# Mutational analysis of a minibinder against a Neomicrococcus HTH tetR-type domain-containing protein

The target was an HTH tetR-type domain-containing protein from Neomicrococcus.

Target sequence: MALTRDTVVETAVRLLTQYGLADLSMRRLARELDVQVGALYWHVASKQELLVDVAAHLLAKIPDNAPSQEITSANDDDVAWVRQELSVVCHSIFDALLPIPDSADVVQWAAATRPEALRAVGILRDLLTHLPVEPTRIHAATSLLLHHIVGIVAELQNATMAVGEDQLEARRVNDRLRESFEWGLERVLDALA

Starting minibinder sequence: LTPKERLQQLIAELRAYMNANPEAEGDADYDVLGYYFGQMRQVAEDSGSPEVMQEYKDAGQTL

A model of the two together, with the target as the first chain:
């Protein structure tokens, strides 16, 4: 099988899913792909690039819906549409990350170092420009939404791991944290709209 | 050194490191591998020589 950047990233995502971030290394990735480690560096120049590419892959399917008409923050119906679209995007990000171990760490690192590589960040930012948010606050508003999402994902993953095999307690923890996600998201969106 | 000689030096040093450290992993190993492959790539790209670029690619198949 020919080695491509897509194959490298897809395999890295699979290793992350199976073993977590601590076990993701270039040598392990090379062994998994049955190639020399040098072949990987031809496609991915650094650990930093790999993690950014992994984050971008995890968030590749986030919705980017275009409005059917011109949007203005002075129109209440337009603001309501943008608010709802932000909710859809935030839920999509949450759902994409939750099943992947350490995904919150990977996305948070990528967003902090290479936000332009994450289309999900661009989608959130573009939507936020249509709300009555001061232009100088758009970066902070984007970060606020992302921090809430990745924070709850990380907490959910850690708490579920700590509970172990107790299925009833795992369900209670999951329900409580999902409720916290919804409550927090609504508060942030209400404040920004 | 010429670009070809510099590339060959980097390949030899990296191969020596990897032979001495066959089980190395983690951040320190990541830093060493990244340094050498990054320098090899930079030398090959800066050379403008198809021959040096091909030697870089060939090295990736053996390292």
């Amino acid at each position: 099988m020919a080695l491509t950047r897509d194959t490298v990233v897809e395999t890295a995502v699979r290793l992350l899913t199976q073993y977590g971030l601590a076990d993701l290394s270039m040598r392990r990735l090379a062994r998994e792909l049955d190639v020399q480690v040098g072949a990987l560096y031809w496609h991915v120049a650094s650990k930093q690039e790999l993690l950014v590419d992994v984050a971008a892959h995890l968030l590749a399917k986030i919705p980017d819906n275009a409005p059917s008409q011109e949007i203005t923050s002075a129109n209440d119906d337009d603001v309501a549409w943008v608010r709802q679209e932000l909710s859809v995007v935030c839920h999509s990000i949450f759902d994409a990350l939750l099943p992947i171990p350490d995904s919150a760490d990977v996305v948070q690192w990528a967003a902090a170092t290479r936000p332009e590589a994450l289309r999900a960040v661009g989608i959130l930012r573009d939507l936020l420009t249509h709300l009555p948010v001061e232009p100088t606050r758009i970066h902070a508003a984007t970060s606020l939404l992302l921090h809430h999402i990745v924070g709850i994902v990380a907490e959910l993953q850690n708490a579920t791991m700590a509970v172990g095999e107790d299925q009833l307690e795992a369900r209670r923890v999951n329900d409580r944290l999902r409720e916290s996600f919804e409550w927090g998201l609504e508060r942030v969106l209400d404040a920004l709209a | 050194l010429t670009p070809k000689e510099r590339l060959q030096q980097l390949i030899a040093e990296l191969r020596a490191y990897m032979n001495a450290n066959p089980e190395a992993e983690g951040d320190a190993d990541y830093d060493v591998l990244g340094y050498y492959f990054g320098q090899m790539r930079q030398v090959a790209e800066d050379s403008g020589s198809p021959e040096v670029m091909q030697e870089y690619k060939d090295a990736g198949q053996t390292l």

All structures and binding effects described here were computed rather than measured.

## G60L

Introducing G60L into the starting design improved its predicted grip on the target. Binder G60, in helix 3, had formed only a backbone-to-backbone hydrogen bond with target A39. Leucine kept that bond and added packing against target G38 and W42. The added nonpolar contact probably outweighed the loss of a backbone hydrogen bond from binder P22 to target R27. This variant became the parent sequence.

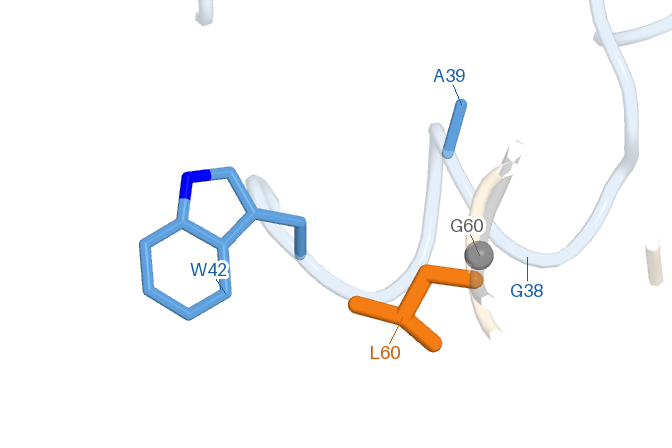
G60L, with the old residue in gray, the new side chain in orange and target G38, A39 and W42 in blue. Each close-up shows one of several predicted models, with close polar atoms joined by dashes; the text follows the consensus of the predictions, so the two can differ.

## T62S

The model suggested that T62S left affinity about where it was. Binder T62, at the end of helix 3, only grazed target Q36, as did serine. The threonine methyl group appeared to contribute little, and the parent sequence was retained.

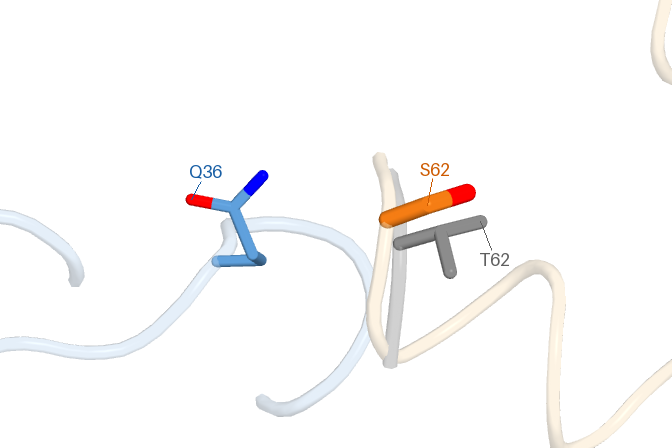
T62S beside target Q36.

## F37R

For F37R, the prediction was a steep fall in binding. Binder F37, in helix 2, had rested against target V37, G38 and Y41. The arginine variant could not be placed reliably on the target, so its contacts were unknown. A charged group was probably a poor substitute for an aromatic ring on this largely nonpolar patch, and the mutation was discarded.

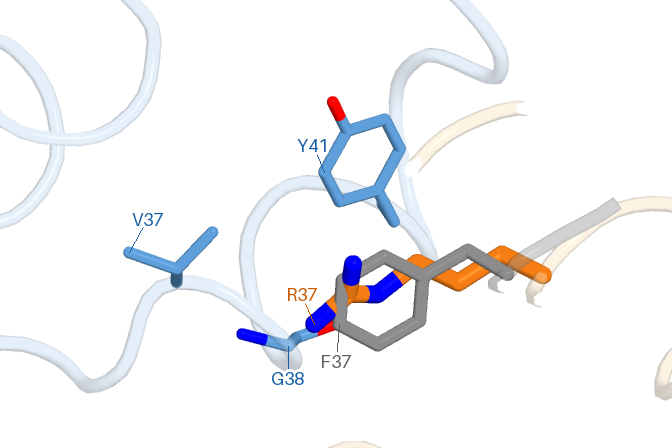
F37R with target V37, G38 and Y41.

## D29E/K57R

In brief, D29E/K57R was expected to weaken binding. In binder helix 2, E29 preserved the salt bridge that aspartate had made with target R27 and also packed against that residue. In helix 3, R57 lay against target W42 as lysine had. These contacts did not explain the decline, which could not be assigned to either mutation. Neither was kept.

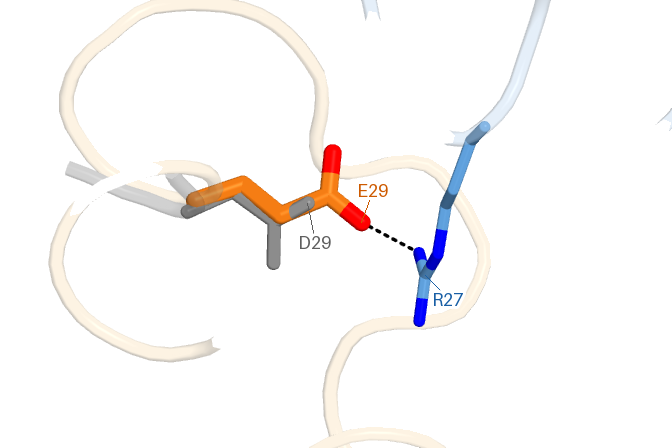
D29E beside target R27.

## L60I

L60I amounted to a predicted loss for binding. Like leucine, isoleucine at binder position 60 contacted target G38 and W42 and kept the backbone hydrogen bond with target A39, so the contacts offered no explanation. Its β-branched side chain may have suited the helix or the tryptophan surface less well. The parent sequence kept L60.

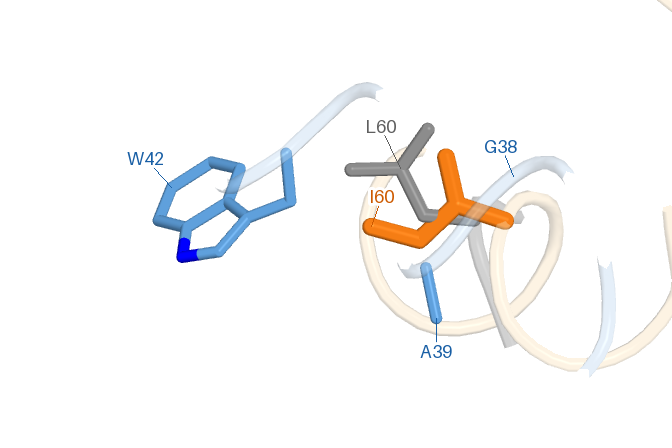
L60I with target G38, A39 and W42.

## Y56M

Against the target, the Y56M variant was predicted to perform worse than the parent sequence. Both residues at this position in binder helix 3 packed against target W42, and binder R41 gained a contact with the same tryptophan. No lost contact accounted for the result, although a rigid ring may have supported this region better than a flexible thioether. Y56 was retained.

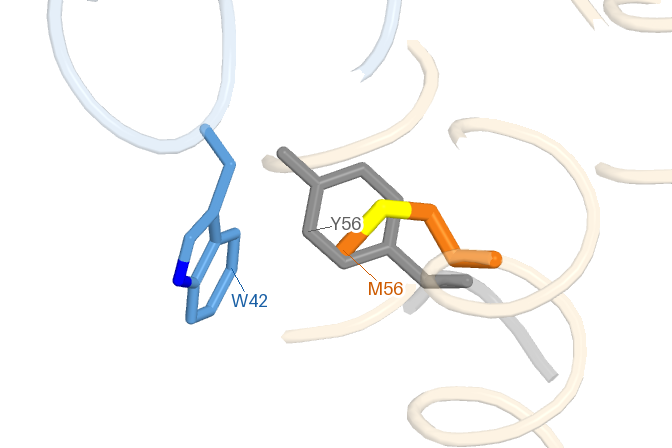
Y56M beside target W42.

## L33V

Placing L33V in the parent sequence loosened its modelled hold on the target. Binder L33, in helix 2, had packed against target Y41, whereas valine only brushed target R27 and Y41. Binder Y56 also lost its contact with target W42. The shorter, β-branched side chain probably filled this space less well, and the mutation was dropped.

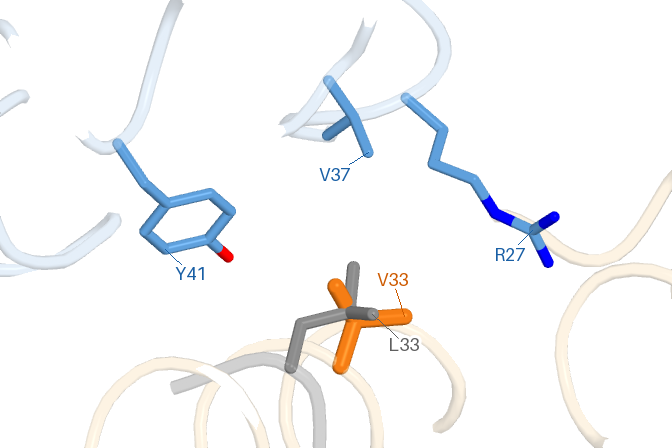
L33V with target R27, V37 and Y41.

## G34A

According to the model, affinity was essentially unchanged by G34A. Glycine and alanine at this site in binder helix 2 both made only marginal contact with target Y41, so the added methyl group apparently offered little. The salt bridge between binder D27 and target K47 disappeared without an evident net cost. The parent sequence stayed as it was.

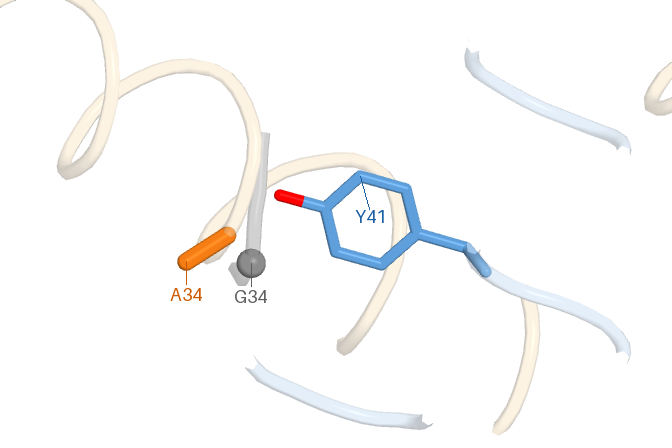
G34A beside target Y41.

## F37I

The computed outcome for F37I was a sharp drop in binding. Whereas binder F37 had covered target V37, G38 and Y41, the isoleucine variant yielded no dependable bound structure. Together with F37R, this suggested that hydrophobicity alone was insufficient and that the size or flat face of the ring mattered. F37 was retained.

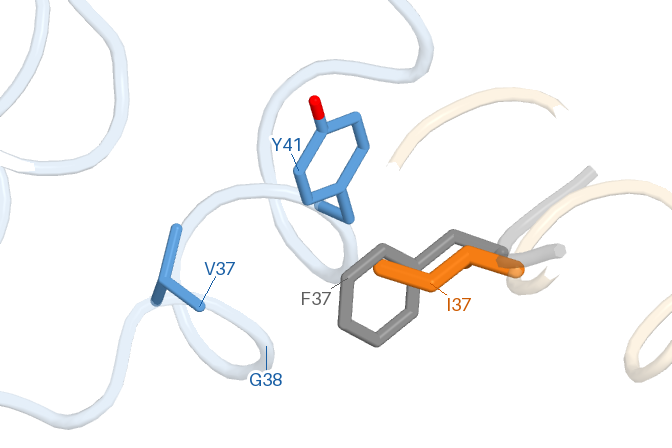
F37I with target V37, G38 and Y41.

## L63M

In short, L63M was predicted to make little difference to binding. Binder L63, the C-terminal residue, lay just beyond helix 3 and skimmed target Q36, V37 and G38. Methionine did the same, consistent with a peripheral side chain, and was not carried forward.

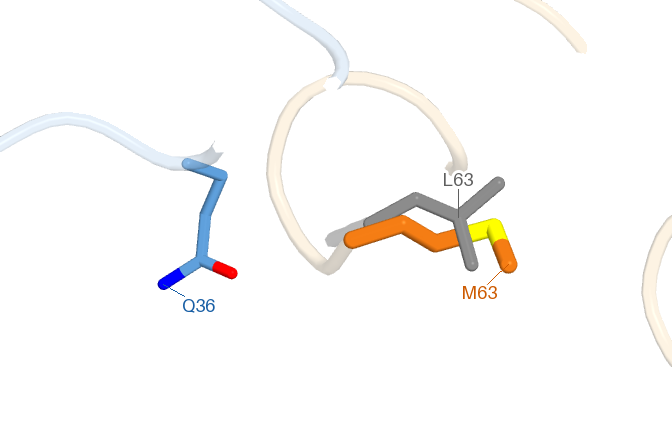
L63M beside target Q36.

## E25L/L33A

E25L/L33A registered as a loss in computed binding. Binder E25, in the loop before helix 2, had formed salt bridges with target R28 and R31, whereas leucine made only glancing contact with target S25, M26, R27 and V37. Binder A33 still packed against target Y41, but the binder shifted on the target.

In the new pose, the backbones of binder P22 and G26 hydrogen-bonded to target R27 and K47, respectively, and binder D31 hydrogen-bonded to target Y41. Binder A24 lost its backbone bond to target R27, and the salt bridges from binder D27 to target K47 and from binder D29 to target R27 were broken. Reduced charge pairing was a plausible cause, although neither mutation was tested alone. Both were discarded.

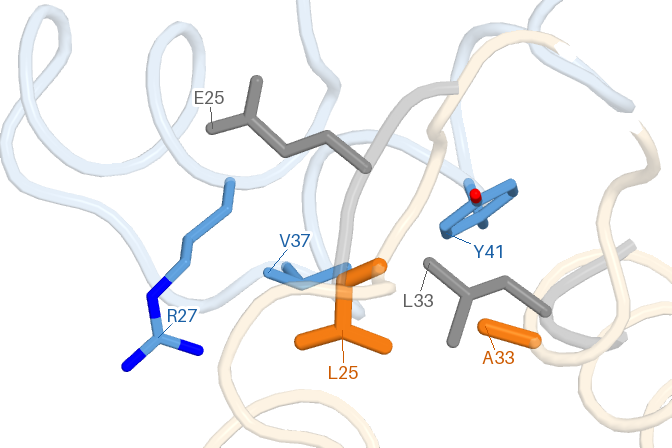
E25L/L33A, with the old binder superimposed on the new pose, beside target R27, V37 and Y41.

## G34D/D46E

The G34D/D46E variant outperformed the parent sequence in predicted binding. Where binder G34 had scarcely reached target Y41, aspartate hydrogen-bonded to it, packed against target Y41 and S46, and formed a hydrogen bond with the backbone of target K47. A short carboxylate is well suited to accepting such bonds.

Binder position 46, also in helix 2, had no persistent target contact as either aspartate or glutamate. The new contacts therefore lay at position 34, but no variant separated the effects of the two mutations. Both entered the parent sequence.

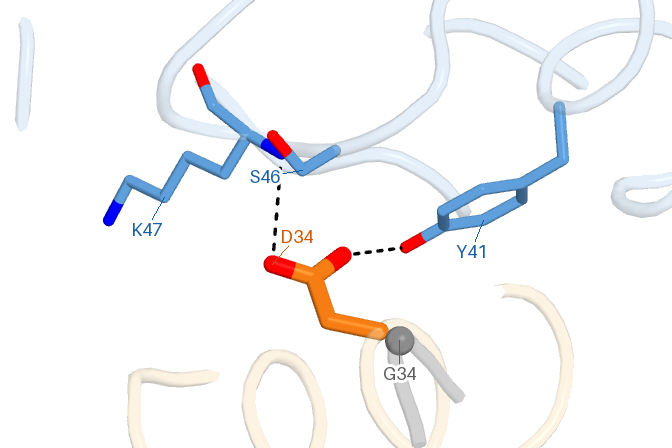
G34D with target Y41, S46 and K47.

## P3A

Adding P3A to the new parent sequence left its predicted grip about the same. Binder position 3 lay at the start of helix 1, where neither proline nor alanine made lasting contact with the target. The mutation was not adopted.

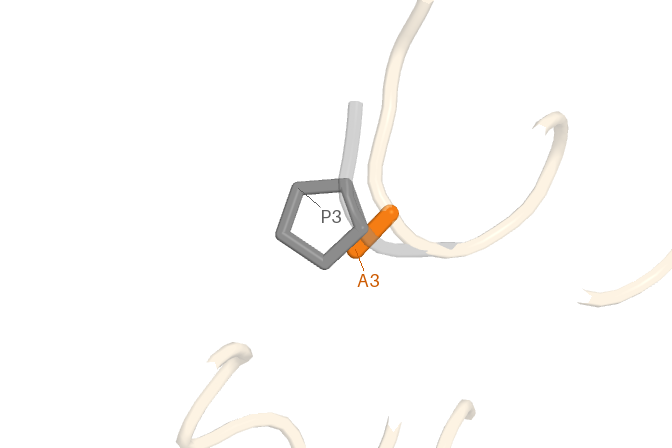
P3A, with no target residue near enough to be drawn.

## A24S

Modelling indicated that affinity with A24S remained near that of the parent sequence. This binder loop residue hydrogen-bonded to target R27 through its backbone, which probably explained why serine served equally well. A hydrogen bond from binder R41 to the backbone of target W42 was lost with no apparent penalty. A24 was retained.

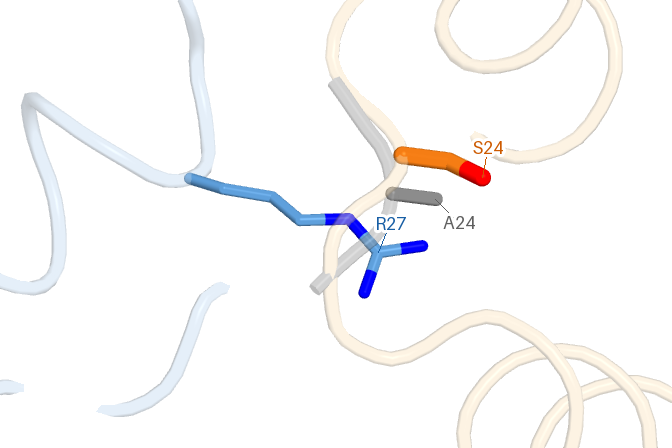
A24S beside target R27.

## E25K/K57L

For E25K/K57L, predicted binding was roughly flat. The charge reversal at binder position 25 exchanged a salt bridge with target R31 for one with target D23, while binder L57 packed against target W42 as lysine had. Binder A24 lost its backbone bond to target R27, and binder R41 and Y56 lost their contacts with target W42. The new salt bridge may have compensated, or the two mutations may have offset each other. Neither was kept.

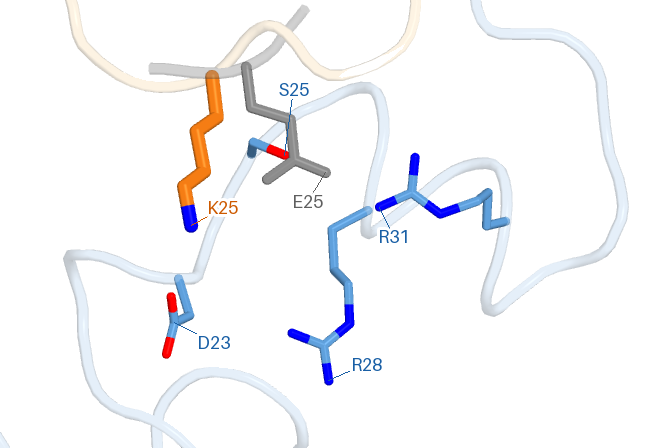
E25K with target D23, S25, R28 and R31.

## A24Q/F37I

In summary, A24Q/F37I was expected to bind far more weakly. Binder Q24 lacked the backbone hydrogen bond to target R27 and only grazed that residue and target S25. Binder I37 reached target Y41 but lacked the phenylalanine's contacts with target V37 and G38. Binder E25 lost its salt bridge to target R31, and binder R41 traded hydrogen bonds with the backbones of target Y41 and W42 for packing against target A45.

The earlier result for F37I alone suggested that it could account for much of the decline, leaving the role of A24Q unresolved. The variant was rejected.

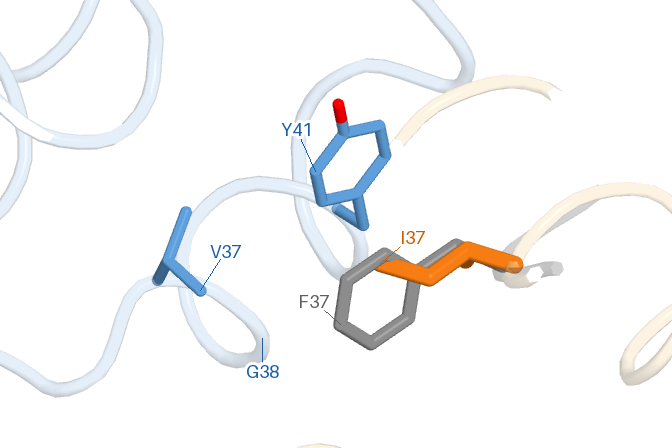
F37I beside target V37, G38 and Y41.

## L60G/L63Q

L60G/L63Q represented a large loss in modelled binding. The backbone hydrogen bonds from binder position 60 to target A39 and from position 63 to target V37 both survived, but glycine gave up the packing against target G38 and W42. Binder Q61 gained a contact with target W42, while binder M18 lost its packing against target V37 and binder R41 lost its bond to the target W42 backbone. The result agreed with the earlier benefit of L60, although an effect of L63Q could not be excluded. The parent sequence was retained.

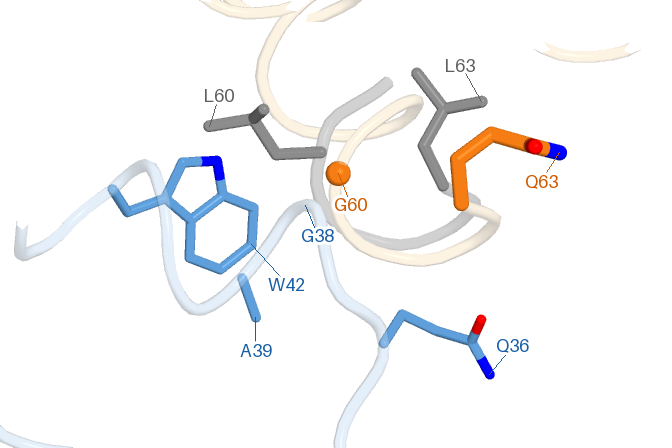
L60G/L63Q with target Q36, G38, A39 and W42.

## Y30D

Against the target, the Y30D variant was predicted to perform far better than the parent sequence. Binder Y30, in helix 2, had hydrogen-bonded to the backbone of target L24 and packed against target S25, M26 and K47. Aspartate kept the packing with target S25 and M26, hydrogen-bonded instead to the target M26 backbone and formed a salt bridge with target K47.

A compact carboxylate between a backbone amide and a lysine probably matched this site better than a bulky, neutral ring. Binder R41 again lost its bond to the target W42 backbone. Y30D was carried forward.

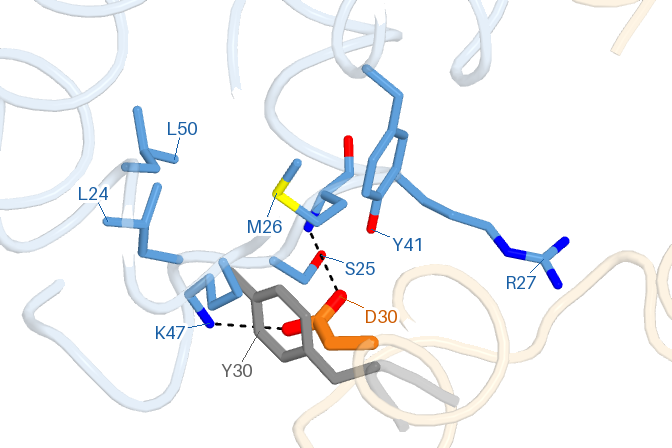
Y30D with target L24, S25, M26, R27, Y41, K47 and L50.

## Y30D/G34D/D46E/G60L

The best design overall combined Y30D/G34D/D46E/G60L. It was predicted to bind far better than the starting design, and its interface was modelled with confidence.

Final minibinder sequence: LTPKERLQQLIAELRAYMNANPEAEGDADDDVLDYYFGQMRQVAEESGSPEVMQEYKDALQTL

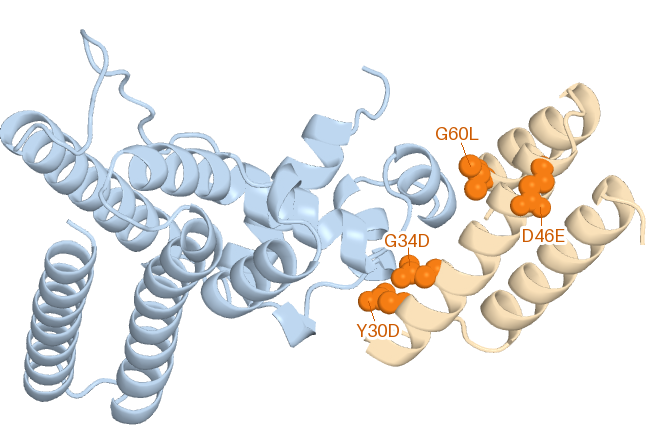
The final complex, with the target in pale blue, the binder in pale orange and side chains that differ from the start as orange spheres.

The predictions favored a binder that covered the target surface formed by V37, G38, Y41 and W42 with well-fitted nonpolar side chains. This meant an aromatic ring at binder position 37 and leucines at positions 33 and 60. Tyrosine was preferred to methionine at binder position 56, although it was not among the final contacts, and binder K57 added packing against target W42.

Around the target's basic residues and accessible backbone, the predictions favored acidic side chains. Binder D30 engaged target M26 and K47, and binder D34 engaged target Y41 and the K47 backbone. Binder D29 paired with target R27, and binder E25 with target R28 and R31, though lysine was tolerated at position 25 alongside K57L. Backbone hydrogen bonds from binder N21 and A24 to target R27, and from binder T62 to target Q36, completed the interface.

The predictions argued most strongly against replacing binder F37 with arginine or isoleucine, and against L60G/L63Q, which removed the leucine beside target W42. They also disfavored the β-branched replacements tried at positions 33 and 60, whereas conservative mutations at positions 24, 62 and 63 brought neither clear gain nor clear loss.